Client: The target is a DNA-binding protein from Alphaproteobacteria: MLSKPFMTTQEIAELLKVREPTVRSWIHHQELRAIRLGREFRVAVKDLEAFVNEHATRAPSSGRETKDG

The starting antibody Fv, numbered sequentially along each chain, is: VH: DVKLQESGGGLVQPGGSLKLSCAASGFTVSSFSMSWVRQTPEKRLEWVAYITGGGGNTYYPDTVKGRFTISRDNAKNTLYLQMNSLKEDTAMYYCARGGDSIESAGLMPVWGAGTTVTVSS VL: DIQMTQSPSSLSASLGGKVTITCKASQDIFEELAWYQHKPGKGPRLLIHYADEREPGIPSRFSGSGSGRDYSFSISNLEPEDIATYYCLQVFNPYTFGGGTKLEIK

Consultant: All structures and binding outcomes here are computed predictions, not laboratory measurements.

Client: What does the first trial, light-chain F30E/F92Y, do?

Consultant: Predicted binding is weaker. Originally, light-chain F30 rests on target P21, and F92 on target R24, S25 and H28. The variant has no reliable pose, but added polarity may suit this helical face poorly.

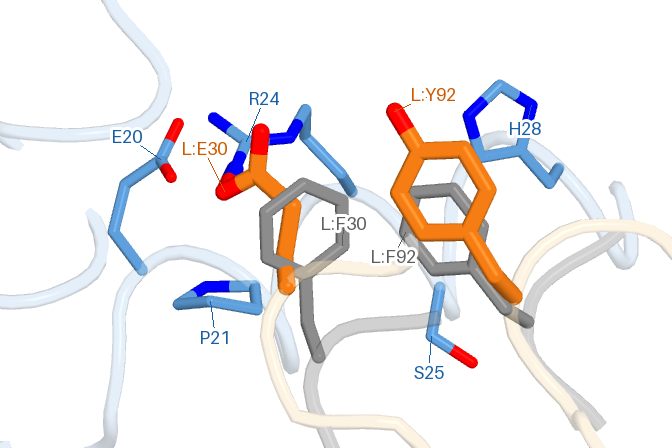
Light-chain F30E/F92Y near target P21, R24, S25 and H28, with old side chains gray, new ones orange and target residues blue. In every panel, a dashed line is a polar contact in that particular model; the text follows the consensus of the predictions, so the two can differ.

Client: And heavy-chain T28L?

Consultant: It ranks worse. The threonine has no steady target contact, and the variant's placement is uncertain, so contacts don't explain this.

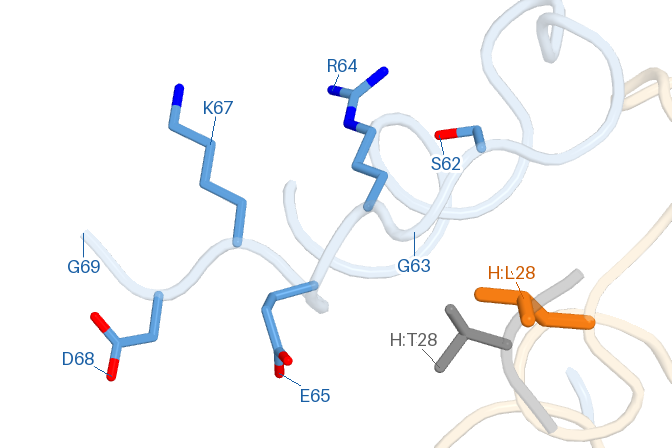
Heavy-chain T28L with target R64, E65 and K67.

Client: What about heavy-chain G99T?

Consultant: Predicted affinity falls. This CDR-H3 glycine hydrogen-bonds to target R58 through its backbone. No dependable pose emerges with threonine, whose branched side chain may crowd the loop.

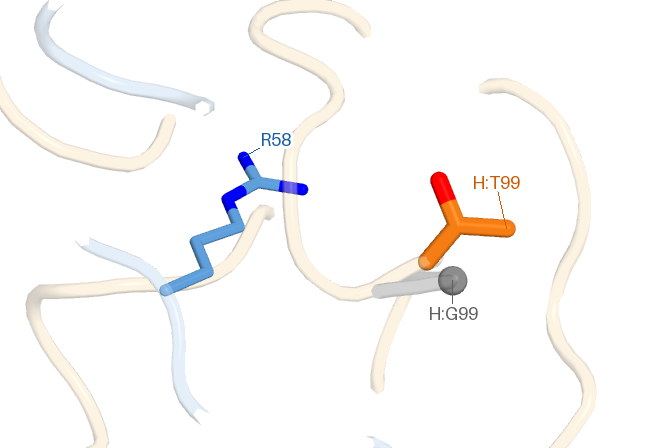
Heavy-chain G99T, overlaid on the earlier pose, with target R58.

Client: How does heavy-chain Y50K with light-chain E32Q fare?

Consultant: Predicted binding is far stronger, and this replaces the starting design as the template. Heavy-chain Y50 lies against target H29 and hydrogen-bonds to target E31; lysine instead forms a salt bridge with that glutamate. Light-chain Q32 keeps the hydrogen bond to target T22 and adds packing on P21. The pose shifts, bringing heavy-chain T52 onto target E54. Better charge pairing is a plausible cause, though neither swap is tested alone.

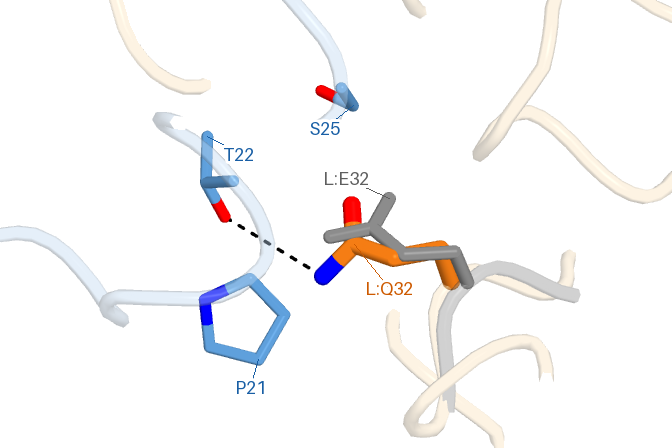
Light-chain E32Q with target P21, T22 and S25.

Client: What does light-chain F30Y change?

Consultant: It ranks about the same, so the template stays. Either ring covers target P21 and R24, and the hydroxyl appears to add little.

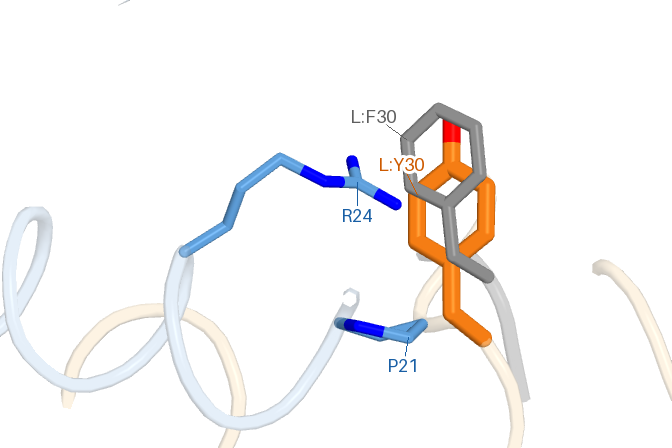
Light-chain F30Y with target P21 and R24.

Client: And light-chain Q32E/F92W/P94R?

Consultant: That is a far poorer predicted binder. In the template, Q32 meets target P21 and T22, F92 lies along the same helix, and P94 holds target H29. The variant cannot be placed reliably; new charges or extra bulk could be responsible.

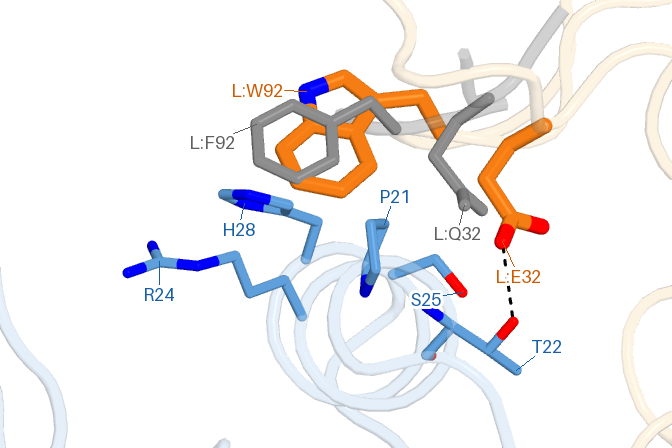
Light-chain Q32E/F92W with target P21, T22, R24, S25 and H28.

Client: What about heavy-chain G53I with light-chain N93G?

Consultant: The pair is computed to be unfavorable. Heavy-chain G53 only grazes target E54, whereas isoleucine packs against E54 and H55. Light-chain position 93 trades packing on target H28 for a backbone hydrogen bond to H29. The pose shifts and heavy-chain T52 and G55 lose their bonds to target E54, perhaps outweighing the gains.

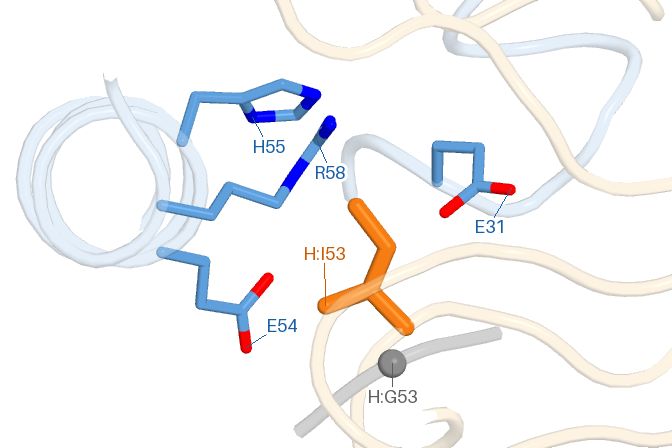
Heavy-chain G53I with target E54 and H55, the old binder overlaid on the new pose.

Client: How about heavy-chain T52N/I102E?

Consultant: Predicted affinity falls sharply. Heavy-chain T52 bonds to target E54, while I102 sits against target W26, F51, V52 and H55. No trustworthy pose remains. Burying a charge in that largely hydrophobic patch is probably costly, although either swap may contribute.

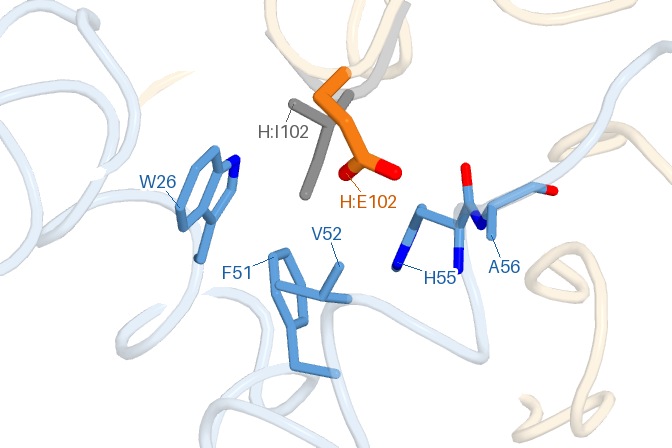
Heavy-chain I102E, overlaid on the earlier pose, with target W26, F51, V52 and H55.

Client: And heavy-chain S31W/F32Q with light-chain Y95H?

Consultant: It ranks worse. Both original heavy-chain residues lean on target R58; afterward, tryptophan meets target E65 and glutamine finds no stable partner. Light-chain position 95 still contacts target H29. The shifted pose also separates heavy-chain T52 from target E54, so lost packing may be the cost.

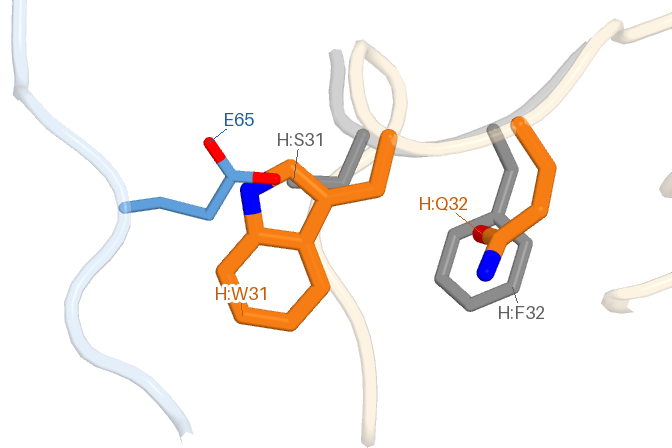
Heavy-chain S31W/F32Q with target E65, the old binder overlaid on the new pose.

Client: What does heavy-chain G55R do?

Consultant: Predicted binding is essentially unchanged, so glycine stays. Arginine keeps the backbone bond to target E54, adding a salt bridge there and a hydrogen bond to target E31's backbone. But the pose moves and heavy-chain T52 and G56 release target E54, possibly cancelling the benefit.

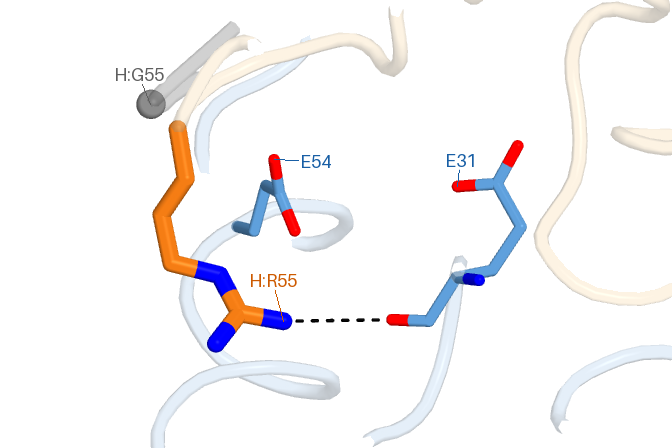
Heavy-chain G55R with target E31 and E54, the old binder overlaid on the new pose.

Client: And light-chain Y50W/N93L?

Consultant: Predicted binding is much weaker. Light-chain Y50 rests against target R19, and N93 against target H28. The bulkier replacements may fit badly, but without a credible pose that is conjecture.

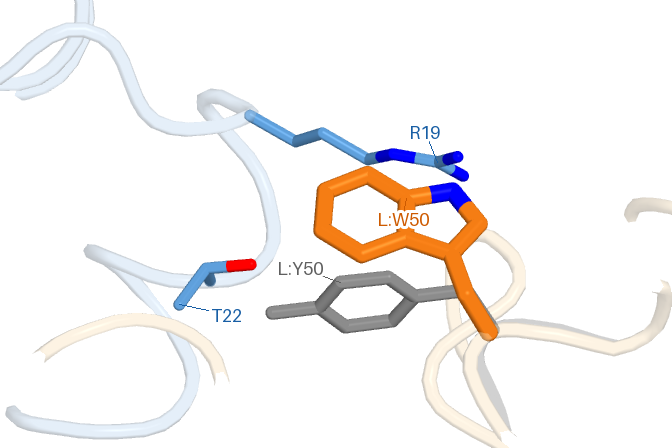
Light-chain Y50W, overlaid on the earlier pose, with target R19 and T22.

Client: What about heavy-chain G53D with light-chain F92L?

Consultant: It ranks far worse, with no reliable placement. Aspartate may be repelled by neighboring target E54, while leucine removes the broad ring covering target P21, R24, S25 and H28.

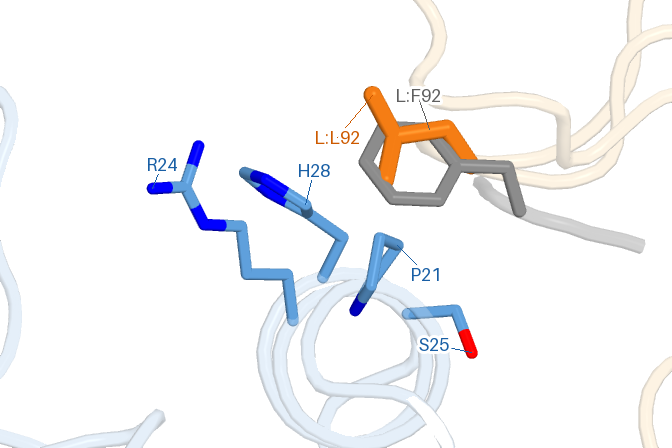
Light-chain F92L with target P21, R24, S25 and H28.

Client: How does heavy-chain S31Y/N57R with light-chain N93H fare?

Consultant: Predicted affinity holds about level, and the template stays. Tyrosine extends serine's packing on target R58 to T57. Arginine exchanges asparagine's bonds to target E54 for one to Q30's backbone, and histidine preserves the contact with target H28. Gains and losses seem to balance.

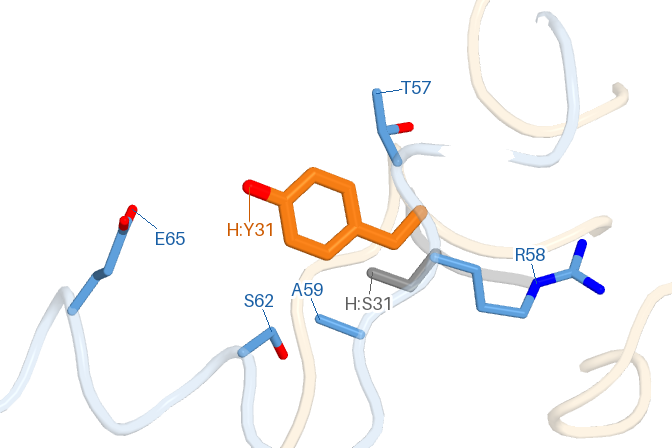
Heavy-chain S31Y with target T57 and R58.

Client: And light-chain P94T?

Consultant: It is a poorer predicted binder. Threonine retains the backbone hydrogen bond to target H29 but loses proline's packing there, and heavy-chain G55 and G56 lose their bonds to target E54. Proline's ring probably supplies both contact surface and loop rigidity.

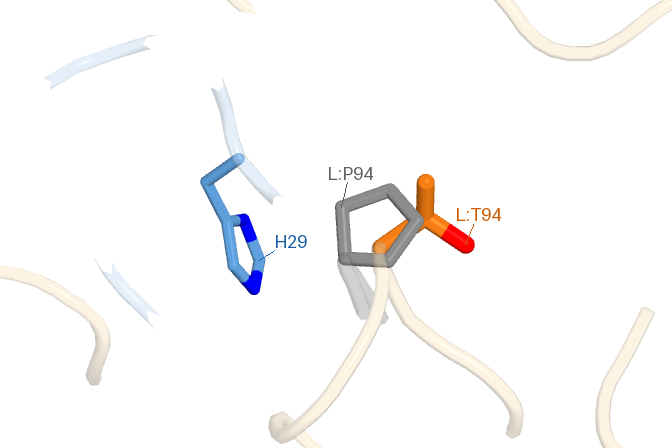
Light-chain P94T with target H29.

Client: What does heavy-chain A105N do?

Consultant: Predicted affinity rises, making this the template. The CDR-H3 alanine merely brushes target H55. Asparagine packs against it and hydrogen-bonds to both target E31 and H55, suggesting its amide satisfies polar groups that a methyl cannot.

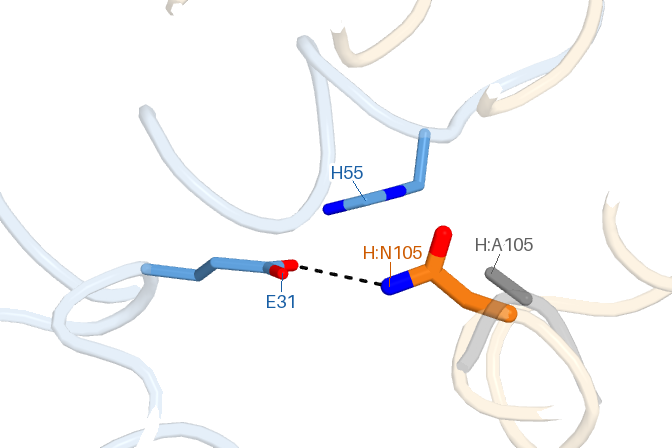
Heavy-chain A105N with target E31 and H55.

Client: And heavy-chain G53P/G106L with light-chain N93T?

Consultant: The combination is computed to be favorable and becomes the template. Where the glycines offer little contact, proline meets target H55 and leucine covers target S25, W26 and H29. Threonine keeps the packing on target H28 and gains a backbone bond to H29, while light-chain P94 loses its own. Added nonpolar packing may explain the gain, but no swap is isolated.

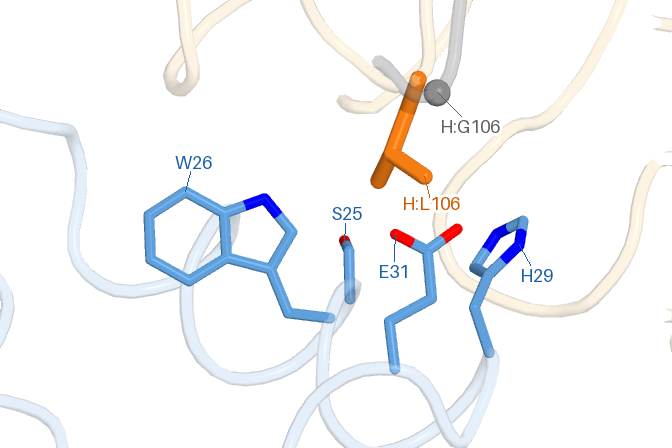
Heavy-chain G106L with target S25, W26, H29 and E31.

Client: Which design is best overall?

Consultant: The one carrying heavy-chain Y50K/G53P/A105N/G106L and light-chain E32Q/N93T. It ranks far better than the start, with a confidently predicted interface: VH: DVKLQESGGGLVQPGGSLKLSCAASGFTVSSFSMSWVRQTPEKRLEWVAKITPGGGNTYYPDTVKGRFTISRDNAKNTLYLQMNSLKEDTAMYYCARGGDSIESNLLMPVWGAGTTVTVSS VL: DIQMTQSPSSLSASLGGKVTITCKASQDIFEQLAWYQHKPGKGPRLLIHYADEREPGIPSRFSGSGSGRDYSFSISNLEPEDIATYYCLQVFTPYTFGGGTKLEIK

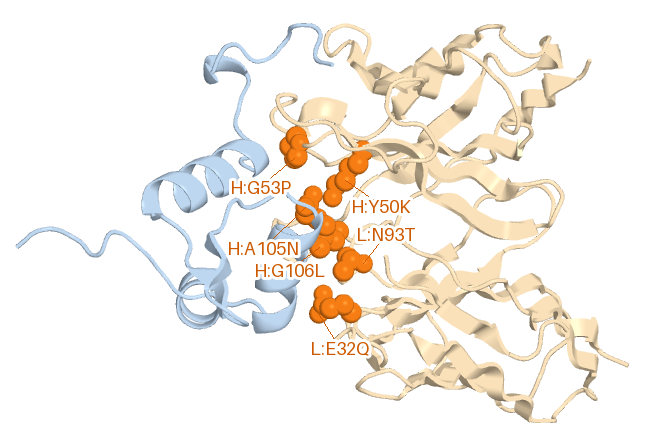
The final complex, with the target pale blue, the binder pale orange and changed side chains as orange spheres.

Client: So what does this target want from a binder?

Consultant: The predictions favor hydrophobic side chains around target W26: heavy-chain I102, which also reaches target F51 and V52, and heavy-chain L106. They favor positive or polar partners for target E31, namely heavy-chain K50 and N105, with heavy-chain T52 and the nearby glycine backbones bonding to target E54. Of the retained swaps, only A105N is supported on its own.

On the light chain, they favor an aromatic ring at 30, neutral glutamine at 32, phenylalanine at 92 and proline at 94, along the target helix from P21 to H29.

They disfavor threonine at heavy-chain 99 or light-chain 94, and leucine at heavy-chain 28. Acidic residues at heavy-chain 53 and 102 or light-chain 30 and 32 also look risky, as does replacing light-chain Y50 or F92, though that evidence comes from combined swaps. Extra contacts alone do not ensure stronger predicted binding, especially when they displace existing ones.